# Side-chain substitutions in a helical minibinder against a DUF2383 domain-containing protein

## The starting design and how it sat

The target was a DUF2383 domain-containing protein from Nannocystis; the chain shown may be one domain of it. The binder was a 79-residue minibinder. Every structure and every binding outcome in these notes was computed from modeled complexes, and none was measured.

Target sequence: MATASTPDRDDPPETLTRLLRAELSAVETYRGALARLDGRAAGARLRQICVDHSRAVQVLRGLLLRHGEAAPASTAGREPIAEERGGDELVATVHALRDHEARQVEAYRRALADPALTPQVKAMIRSDLLRRSEAHVPTLEAMLEAG

Starting binder sequence: SKEELLELILIIAQDFFDDEDIDEDYFGDIDVDKYGDIELAEKILRKVYDTKADEGKSGEYSFKDLLFVFEFRYEPELA

Predicted structure:
């Protein structure tokens, strides 16, 4: 039997809020990485990925507003991305970014399976957000291989 | 411009159906200057959607879902 949760009020889906916080954290992390890469060729690729995350923030905020809920204003809460411990900052940073992107792909795939999300929301996730996140992983892996 | 709008419509359709073969043939003989941007997009995307639905390729998505995706890409940039 499929169980459907109907919100009692206009509360936003918890899944969209979690995805938005992850995208906000990603934007902050990519901006920090770009500041360290200052002028390197790898910066162009990271800048494009940062743009993708900034757009994802806008999409998720729009989806939450259509559910009648204010979008979160901060990354406060869970799992900060950029927790570097020193060492070779570039390689460690790109590895952390790649791991985050892989987790984000899984989060978007889980959202597509979430019965609380409407087909319209899932269409946006599948055709924009997931496709972009899936592309980021091999981009970052190629950067690590070019070394 | 209407050329930019038509390109956006194709990109959205191609992404929505994961189908690079969607092209200008779906514009048909439509007079692009006769319609506003939203009405034009609706007419073209309806034709794409109906064709893909007849082929069994729409999955669980409705035409409203496709038009909804268009709205998010159109409003900030094509006012």
């Amino acid at each position: 039997m499929a169980t459907a949760s109907t919100p009692d009020r206009d509360d936003p889906p918890e899944t969209l809020t979690r995805l938005l916080r992850a995208e906000l954290s990603a934007v902050e992390t990519y901006r920090g990485a770009l500041a360290r890469l200052d002028g390197r060729a790898a910066g162009a690729r990271l800048r494009q990925i940062c743009v993708d995350h900034s757009r994802a923030v806008q999409v998720l905020r729009g989806l939450l507003l259509r559910h009648g809920e204010a979008a979160p204003a901060s990354t406060a809460g869970r799992e900060p991305i950029a927790e570097e411990r020193g060492g070779d900052e570039l390689v460690a940073t790109v590895h952390a970014l790649r791991d985050h992107e892989a987790r984000q792909v899984e989060a978007y795939r889980r959202a597509l399976a979430d019965p609380a999300l409407t087909p319209q929301v899932k269409a946006m996730i599948r055709s924009d957000l997931l496709r972009r996140s899936e592309a980021h992983v091999p981009t970052l892996e190629a950067m690590l291989e070019a070394g | 411009s209407k050329e930019e709008l038509l390109e956006l419509i194709l990109i959205i359709a191609q992404d929505f159906f994961d189908d690079e073969d969607i092209d200008e043939d779906y514009f048909g003989d439509i007079d692009v200057d006769k319609y506003g941007d939203i009405e034009l997009a609706e007419k073209i995307l309806r034709k794409v959607y109906d064709t893909k639905a007849d082929e069994g390729k729409s999955g669980e998505y409705s035409f409203k879902d496709l038009l909804f995706v268009f709205e998010f890409r159109y409003e900030p940039e094509l006012a």

The binder sat against helical parts of the target, using its first helix, its third helix and nearby loops. On the third helix, binder Phe68, Val69 and Phe72 packed against a patch that included target Leu63, Arg66, Ala123 and Met124, while Asp65 lay against target Pro119. Around this patch the target is rich in arginine. Binder Asp15 formed a salt bridge with target Arg132, Asp18 one with Arg131, and Arg73 one with Asp128, although Arg73 also lay near the like-charged Arg55 and Arg132. Binder Glu7, Pro76 and Glu77 had no steady contact with the target.

Each trial below was built on the best design so far, called the reference.

## Trial 1: Glu7→Asp and Pro76→Val

With Glu7→Asp and Pro76→Val made together, predicted binding was stronger, and the double variant became the reference. Pro76, near the end of the third helix, had touched nothing steadily; Val76 packed on target Gln58 and Val59. Position 7, on the first helix, stayed out of contact. Arg73 now also packed on target Asp128, and Glu77 on Arg55. The new nonpolar contact with Val59 may have helped, but the two substitutions were not separated.

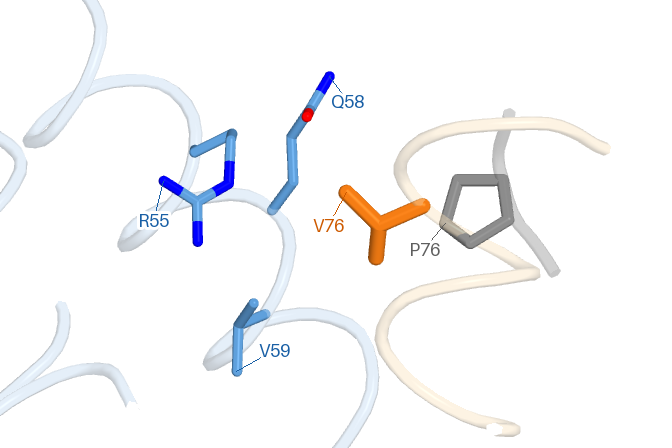
Close-up of Pro76→Val, with the old side chain in gray, the new one in orange and target residues Arg55, Gln58 and Val59 in blue. These views use one predicted model apiece and draw its polar contacts as dashes; some don't hold up in repeat predictions, and the text doesn't count them.

## Trial 2: Glu77→Asp

Glu77→Asp, on the third helix, made predicted binding far stronger, and it was carried forward. Glu77 had packed on target Arg55; the shorter Asp77 formed a salt bridge with it. Binder Arg73 gained packing on target Met124, while Val76 lost its contact with Gln58. The salt bridge may have contributed, but both side chains are negatively charged, so charge alone does not explain so large a gain.

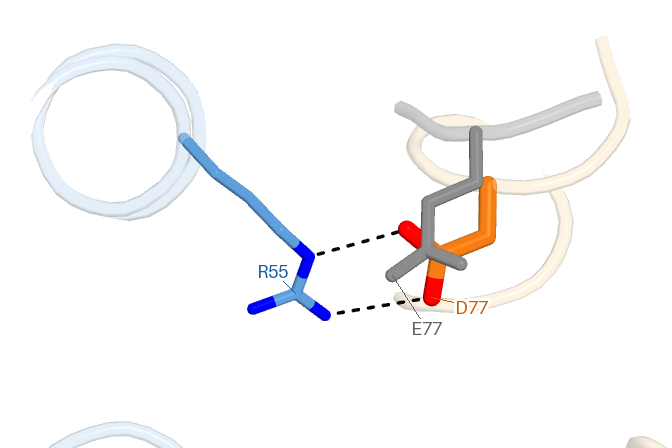
Close-up of Glu77→Asp beside target Arg55.

## Trial 3: Phe72→Ile

Predicted affinity rose with Phe72→Ile, which joined the reference. Phe72 had packed on target Val59, Gly62, Leu63, Arg66 and Met124. Ile72 kept Val59, Leu63 and Met124 and gave up the other two, while binder Val76 regained Gln58. The smaller, nonpolar side chain possibly suited this mostly nonpolar spot better than the aromatic ring did.

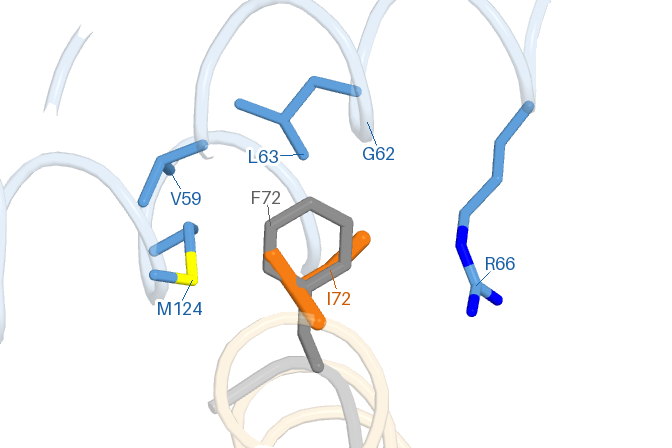
Close-up of Phe72→Ile with target residues Val59, Gly62, Leu63, Arg66 and Met124.

## Trial 4: Asp15→Asn and Ala41→Gly

Asp15→Asn and Ala41→Gly, tried together, left predicted binding about the same, so the reference stood. On the first helix, Asp15 had formed a salt bridge with target Arg131 and packed on Arg131 and Ser127. Asn15, without the charge, kept a hydrogen bond to Arg131 and packed on it. Position 41, on the second helix, had no steady contact before or after. Binder Asp18 gained a salt bridge with target Arg126, which may have offset the one lost.

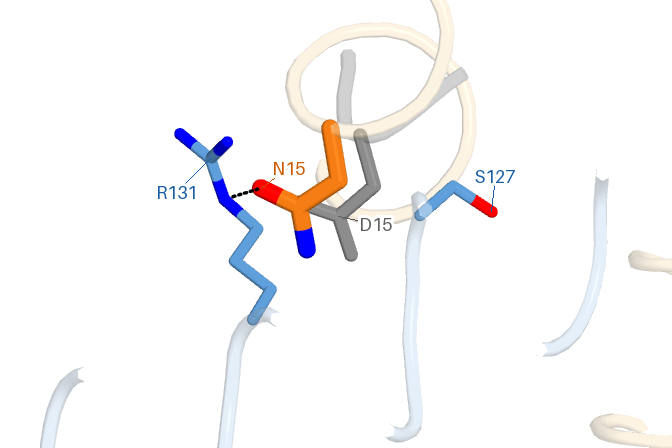
Close-up of Asp15→Asn with target residues Ser127 and Arg131.

## Trial 5: Arg73→Pro

Arg73→Pro made predicted binding far weaker, and it was dropped. In the reference, Arg73 packed on target Met124 and Asp128 and formed a salt bridge with Asp128, despite the nearby positive charges of Arg55 and Arg132. The model gave no dependable placement for Pro73, so its contacts cannot be read. Proline tends to disrupt helices, and this position lies within one, which is a likely reason.

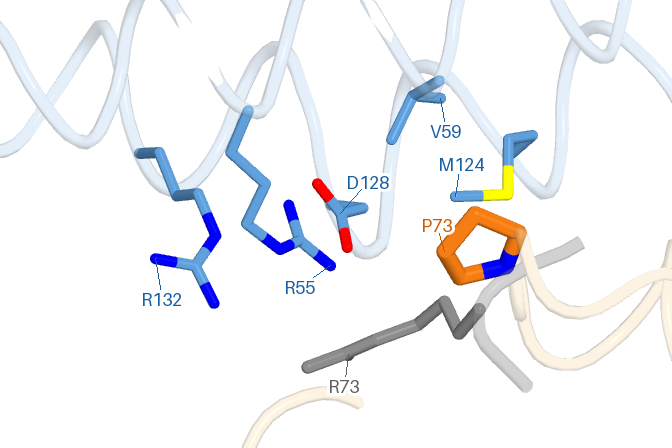
Close-up of Arg73→Pro, the variant laid onto the earlier design's pose, with target residues Arg55, Val59, Met124, Asp128 and Arg132.

## Trial 6: Asp18→Tyr and Arg73→Tyr

For the pair Asp18→Tyr and Arg73→Tyr, predicted affinity fell by a large margin, and the reference was kept. Asp18, in a loop, had formed a salt bridge with target Arg131, and Arg73 one with Asp128. Neither tyrosine can carry on such a pairing in the same way, being neutral. Neither was placed reliably in the model, and this trial alone cannot say which substitution did the harm.

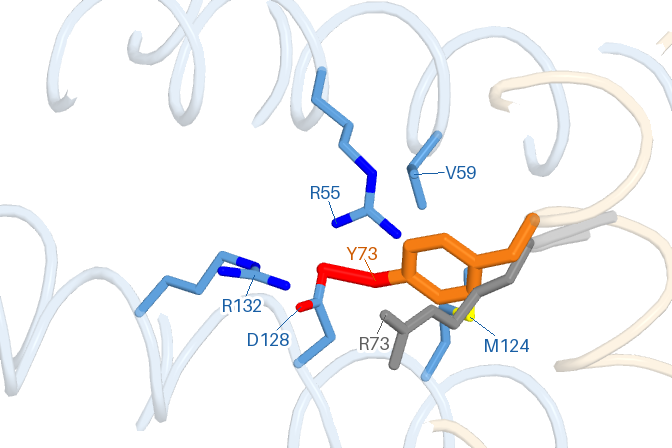
Close-up of Arg73→Tyr from the double variant, with target residues Arg55, Val59, Met124, Asp128 and Arg132.

## Trial 7: Arg73→Tyr

Arg73→Tyr on its own also made predicted binding far weaker, and the reference did not change. The same contacts with target Met124 and Asp128 were at stake, and again the tyrosine had no trustworthy position. This single substitution was therefore enough for a large predicted loss; what Asp18→Tyr added to the pair remains unknown. A bulky, neutral aromatic ring may simply be a poor replacement for Arg73.

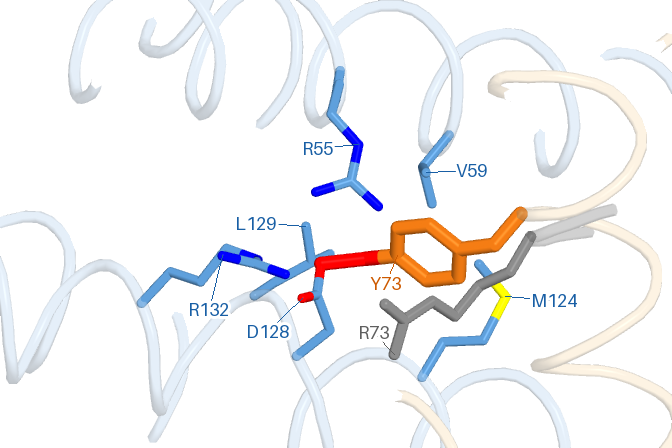
Close-up of Arg73→Tyr as a single substitution, with target residues Arg55, Val59, Met124, Asp128, Leu129 and Arg132.

## Trial 8: Arg73→His

Predicted binding was weaker with Arg73→His, though not drastically, and it was not adopted. His73 still packed on target Met124 and Asp128 and gained a hydrogen bond to Arg55, but the salt bridge with Asp128 was gone. Elsewhere, binder Tyr61 gained packing on target Arg126, and Asp15 lost its packing on Ser127. With gains and losses mixed, the contacts do not settle the cause.

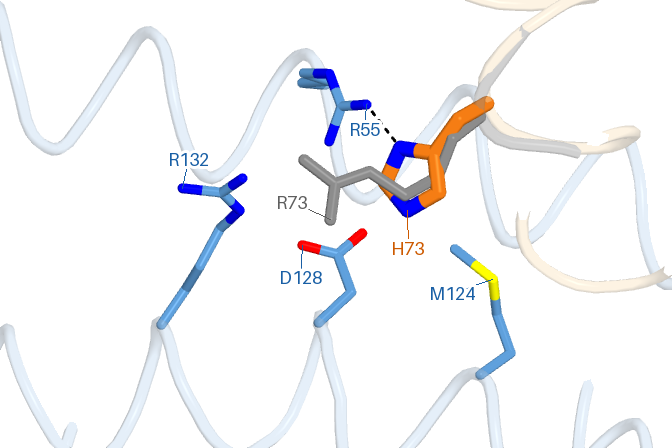
Close-up of Arg73→His with target residues Arg55, Met124, Asp128 and Arg132.

## Trial 9: Asp77→Phe

Asp77→Phe produced no real change in predicted affinity, and the reference stayed in place. Asp77 had held a salt bridge with target Arg55; Phe77, neutral and aromatic, made no steady contact. Meanwhile binder Asp15 gained a salt bridge with target Arg132, and Tyr61 packed on Arg126. Those gains may have compensated for the loss.

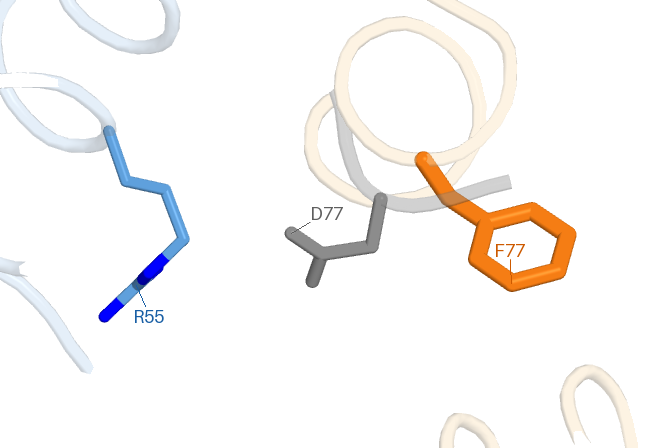
Close-up of Asp77→Phe beside target Arg55.

## Trial 10: Val69→Leu

Val69→Leu caused a large drop in predicted affinity and was set aside. Val69, on the third helix, packed on target Ala123 and Met124. Leucine is also nonpolar but larger, and the model could not place it with any certainty. One possible reading is that there was little room for the added bulk.

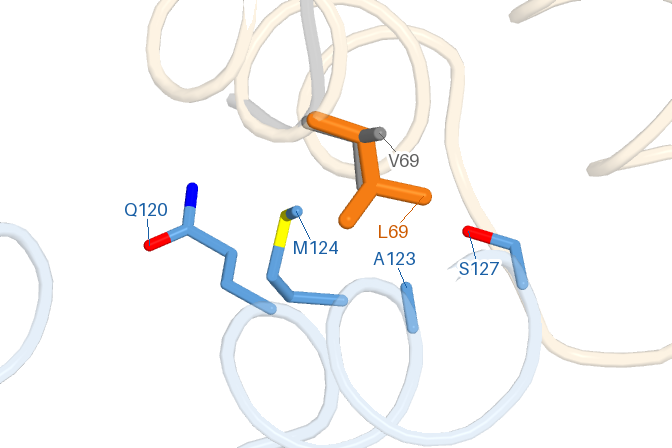
Close-up of Val69→Leu, the variant laid onto the earlier design's pose, with target residues Gln120, Ala123, Met124 and Ser127.

## Trial 11: Asp65→Leu

With Asp65→Leu, predicted binding was far weaker, and the reference remained. Asp65, on the third helix, packed on target Pro119 and Gln120. No reliable position emerged for Leu65. The substitution removed a negative charge, which may matter beside a target surface rich in positive charge, although no salt bridge had been modeled here.

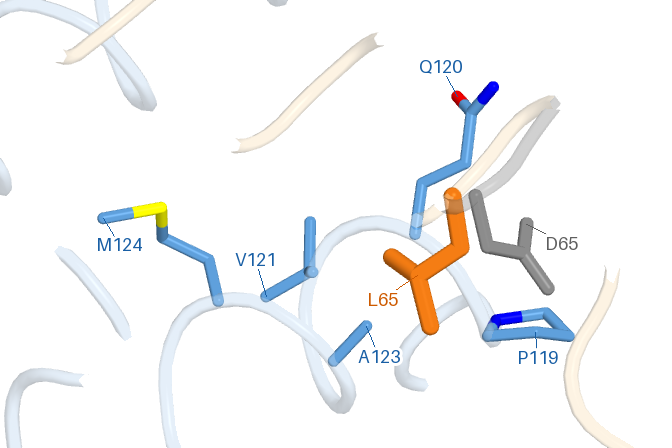
Close-up of Asp65→Leu, the variant laid onto the earlier design's pose, with target residues Pro119, Gln120, Val121, Ala123 and Met124.

## Trial 12: Asp65→Asn

Asp65→Asn weakened predicted binding, and it was not kept. Asn65 is close to aspartate in size but neutral. It held the packing on target Pro119 and Gln120 and added Ala123, while binder Tyr61 gained packing on Arg126. Since contacts were gained rather than lost, the missing negative charge is a plausible cause.

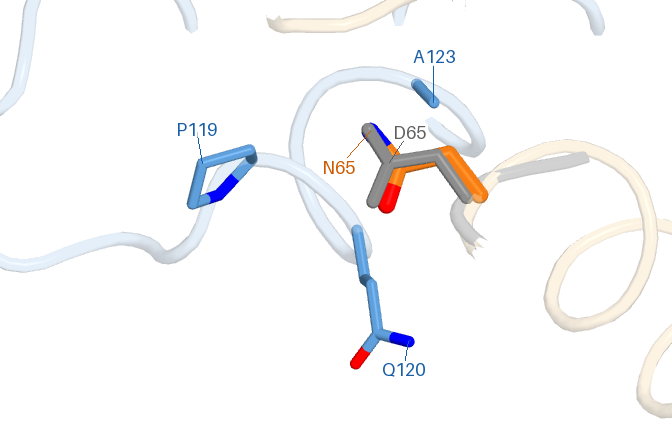
Close-up of Asp65→Asn with target residues Pro119, Gln120 and Ala123.

## Trial 13: Arg73→Trp

Arg73→Trp brought a large fall in predicted affinity, leaving the reference as it was. The arginine's packing on target Met124 and Asp128, and its salt bridge with Asp128, had no readable counterpart, because Trp73 was not placed with confidence. Like tyrosine, tryptophan is a bulky aromatic, and its size may be a poor match for this spot.

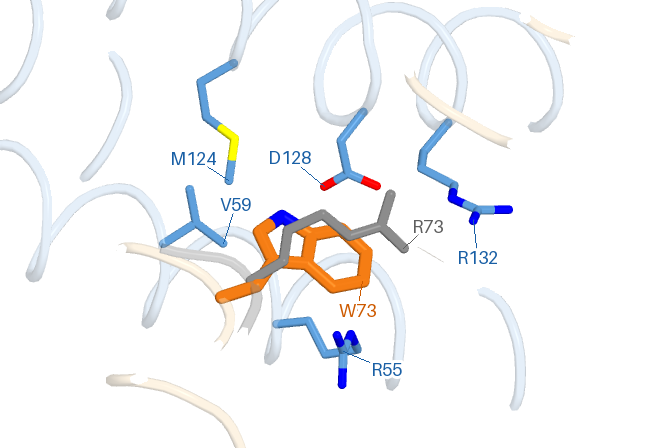
Close-up of Arg73→Trp with target residues Arg55, Val59, Met124, Asp128 and Arg132.

## Trial 14: Arg73→Leu

Arg73→Leu left predicted binding about level with the reference, which was retained. Leu73 gave up the salt bridge with target Asp128 but kept packing on Met124 and Asp128, and it removed the positive charge near Arg55 and Arg132. The backbone of binder Asp15 also gained a hydrogen bond to target Arg131. Relief from like charge may have balanced the lost salt bridge.

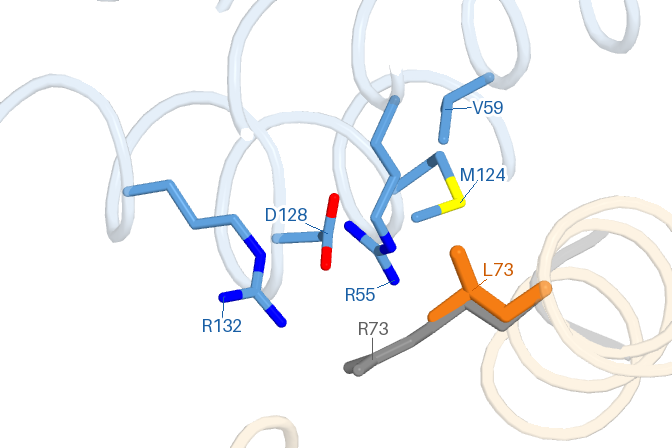
Close-up of Arg73→Leu with target residues Arg55, Val59, Met124, Asp128 and Arg132.

## Trial 15: Lys64→Ile

Lys64→Ile made predicted binding far weaker, so it went no further. Position 64, on the third helix, made only marginal contact with target Gln120, both as lysine and as isoleucine. The one recorded loss was elsewhere: the hydrogen bond from the backbone of binder Phe16 to target Arg126. These contacts do not account for so large an effect.

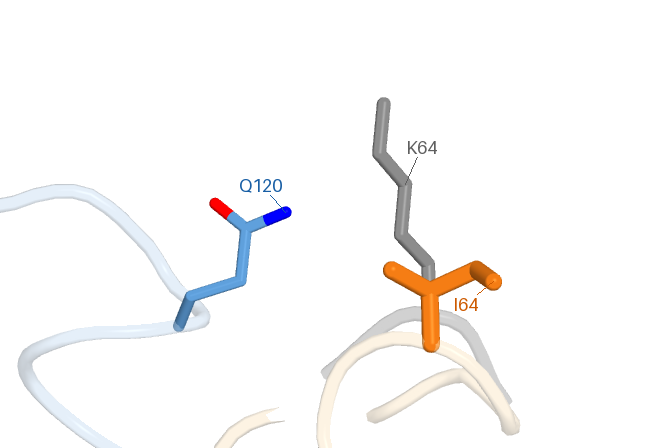
Close-up of Lys64→Ile beside target Gln120.

## Trial 16: Asp77→Glu

Asp77→Glu had little effect on predicted affinity, and the reference was unchanged. Glu77 kept the salt bridge with target Arg55 and also packed on it. Binder Asp15 gained a salt bridge with target Arg132 but lost packing on Ser127, and Tyr61 packed on Arg126. Retaining the negative charge may explain the small effect of this swap.

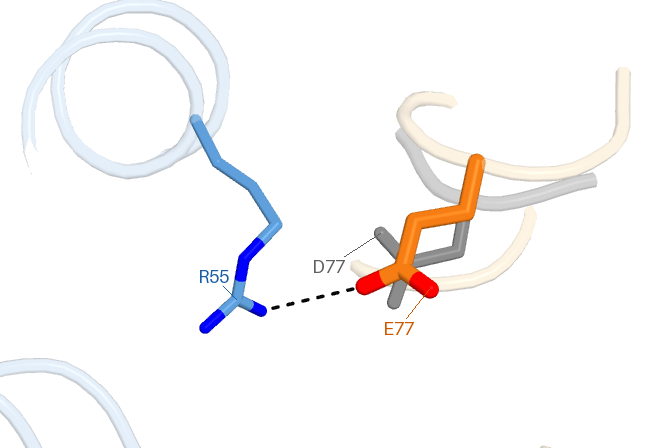
Close-up of Asp77→Glu beside target Arg55.

## Trial 17: Arg73→Ile

For Arg73→Ile, predicted binding was far weaker, and the reference held. Ile73 packed on target Met124 and Asp128 but had no salt bridge with Asp128. Leu73 had shown the same contacts at this position without a comparable predicted loss, so the contacts do not explain the result.

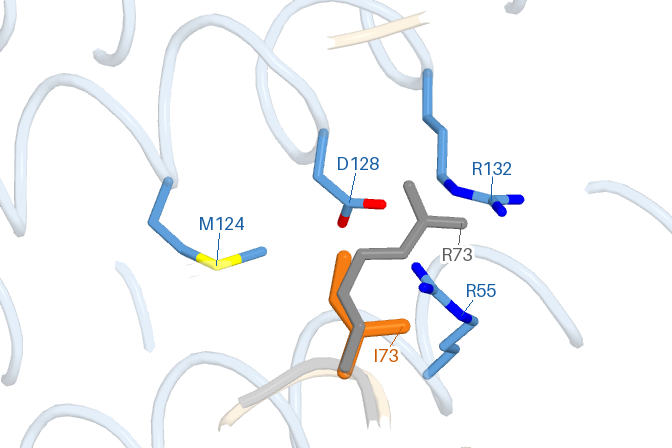
Close-up of Arg73→Ile with target residues Arg55, Met124, Asp128 and Arg132.

## Trial 18: Val69→Ile and Val76→Ile

Val69→Ile and Val76→Ile together gave far weaker predicted binding and were not carried forward. Both isoleucines kept the valines' partners: target Ala123 and Met124 for position 69, Gln58 and Val59 for position 76. Losses appeared elsewhere, as binder Asp15 lost packing on Ser127, Asp65 on Pro119 and Ile72 on Val59. The added bulk may have disturbed the fit, but the two substitutions cannot be told apart.

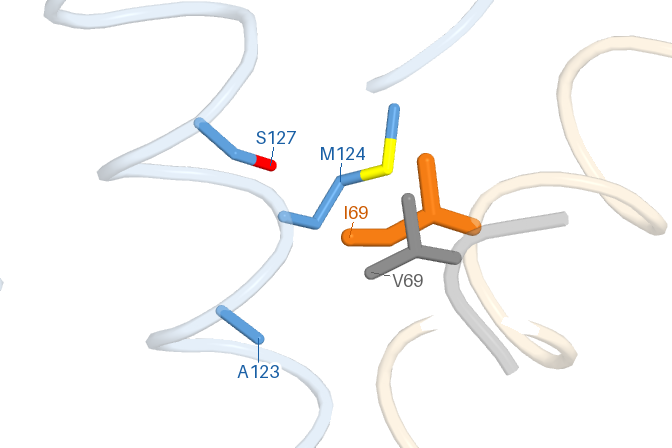
Close-up of Val69→Ile with target residues Ala123, Met124 and Ser127.

## Trial 19: Phe68→Ile

Phe68→Ile sharply weakened predicted binding, and the reference was kept. Phe68, on the third helix, packed on target Leu63, Arg66 and Gln120. Ile68 had no dependable placement. Isoleucine is nonpolar too, but smaller and without an aromatic ring, so it may have filled this spot less well.

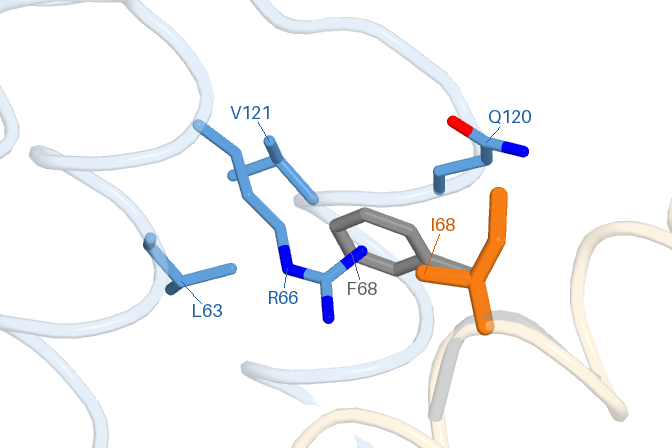
Close-up of Phe68→Ile, the variant laid onto the earlier design's pose, with target residues Leu63, Arg66, Gln120 and Val121.

## The best design

The best design was the reference set in Trial 3. It carried Glu7→Asp, Phe72→Ile, Pro76→Val and Glu77→Asp, and its predicted binding was far stronger than that of the starting design.

Final binder sequence: SKEELLDLILIIAQDFFDDEDIDEDYFGDIDVDKYGDIELAEKILRKVYDTKADEGKSGEYSFKDLLFVFEIRYEVDLA

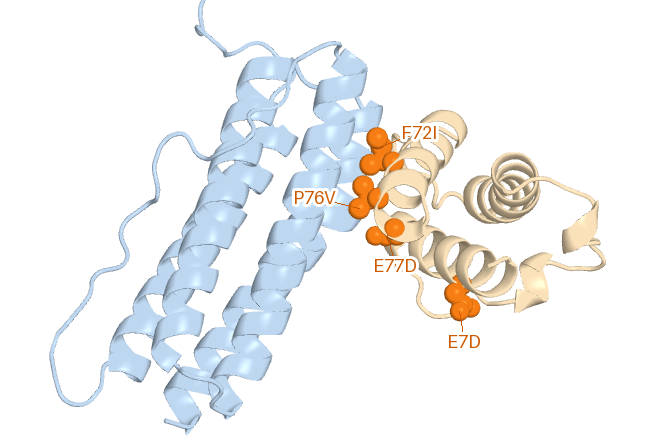
The whole final complex, with the target in pale blue, the binder in pale orange and the side chains that differ from the start as orange spheres.

## What this target wants from a binder

The predictions favor a third helix that lays a compact nonpolar face against target Val59, Leu63, Ala123 and Met124. Position 68 favored phenylalanine over isoleucine. Position 69 favored valine: leucine was much worse, and isoleucine was tested only alongside a change at 76. Position 72 favored isoleucine over phenylalanine. Valine at 76 arrived with a gain, but always in company with another substitution, so its own share is unproven.

Around that face, the target's arginines favor acidic partners, though not equally everywhere. Position 65 called for aspartate, since both neutral replacements lowered predicted binding. Position 77 was more forgiving: aspartate improved on glutamate early on, yet once isoleucine was at 72, glutamate and even phenylalanine did about as well. Asparagine at 15 was tolerated, though only tested together with a change at 41. Lysine at 64 was worth keeping, for reasons the contacts do not show.

Position 73 favored arginine or leucine. Histidine was worse, and proline, tyrosine, tryptophan and isoleucine were much worse, so neither charge nor nonpolar character alone predicts what works there. The predictions advise against proline or bulky aromatics at 73, extra bulk at 69, and loss of the negative charge at 65.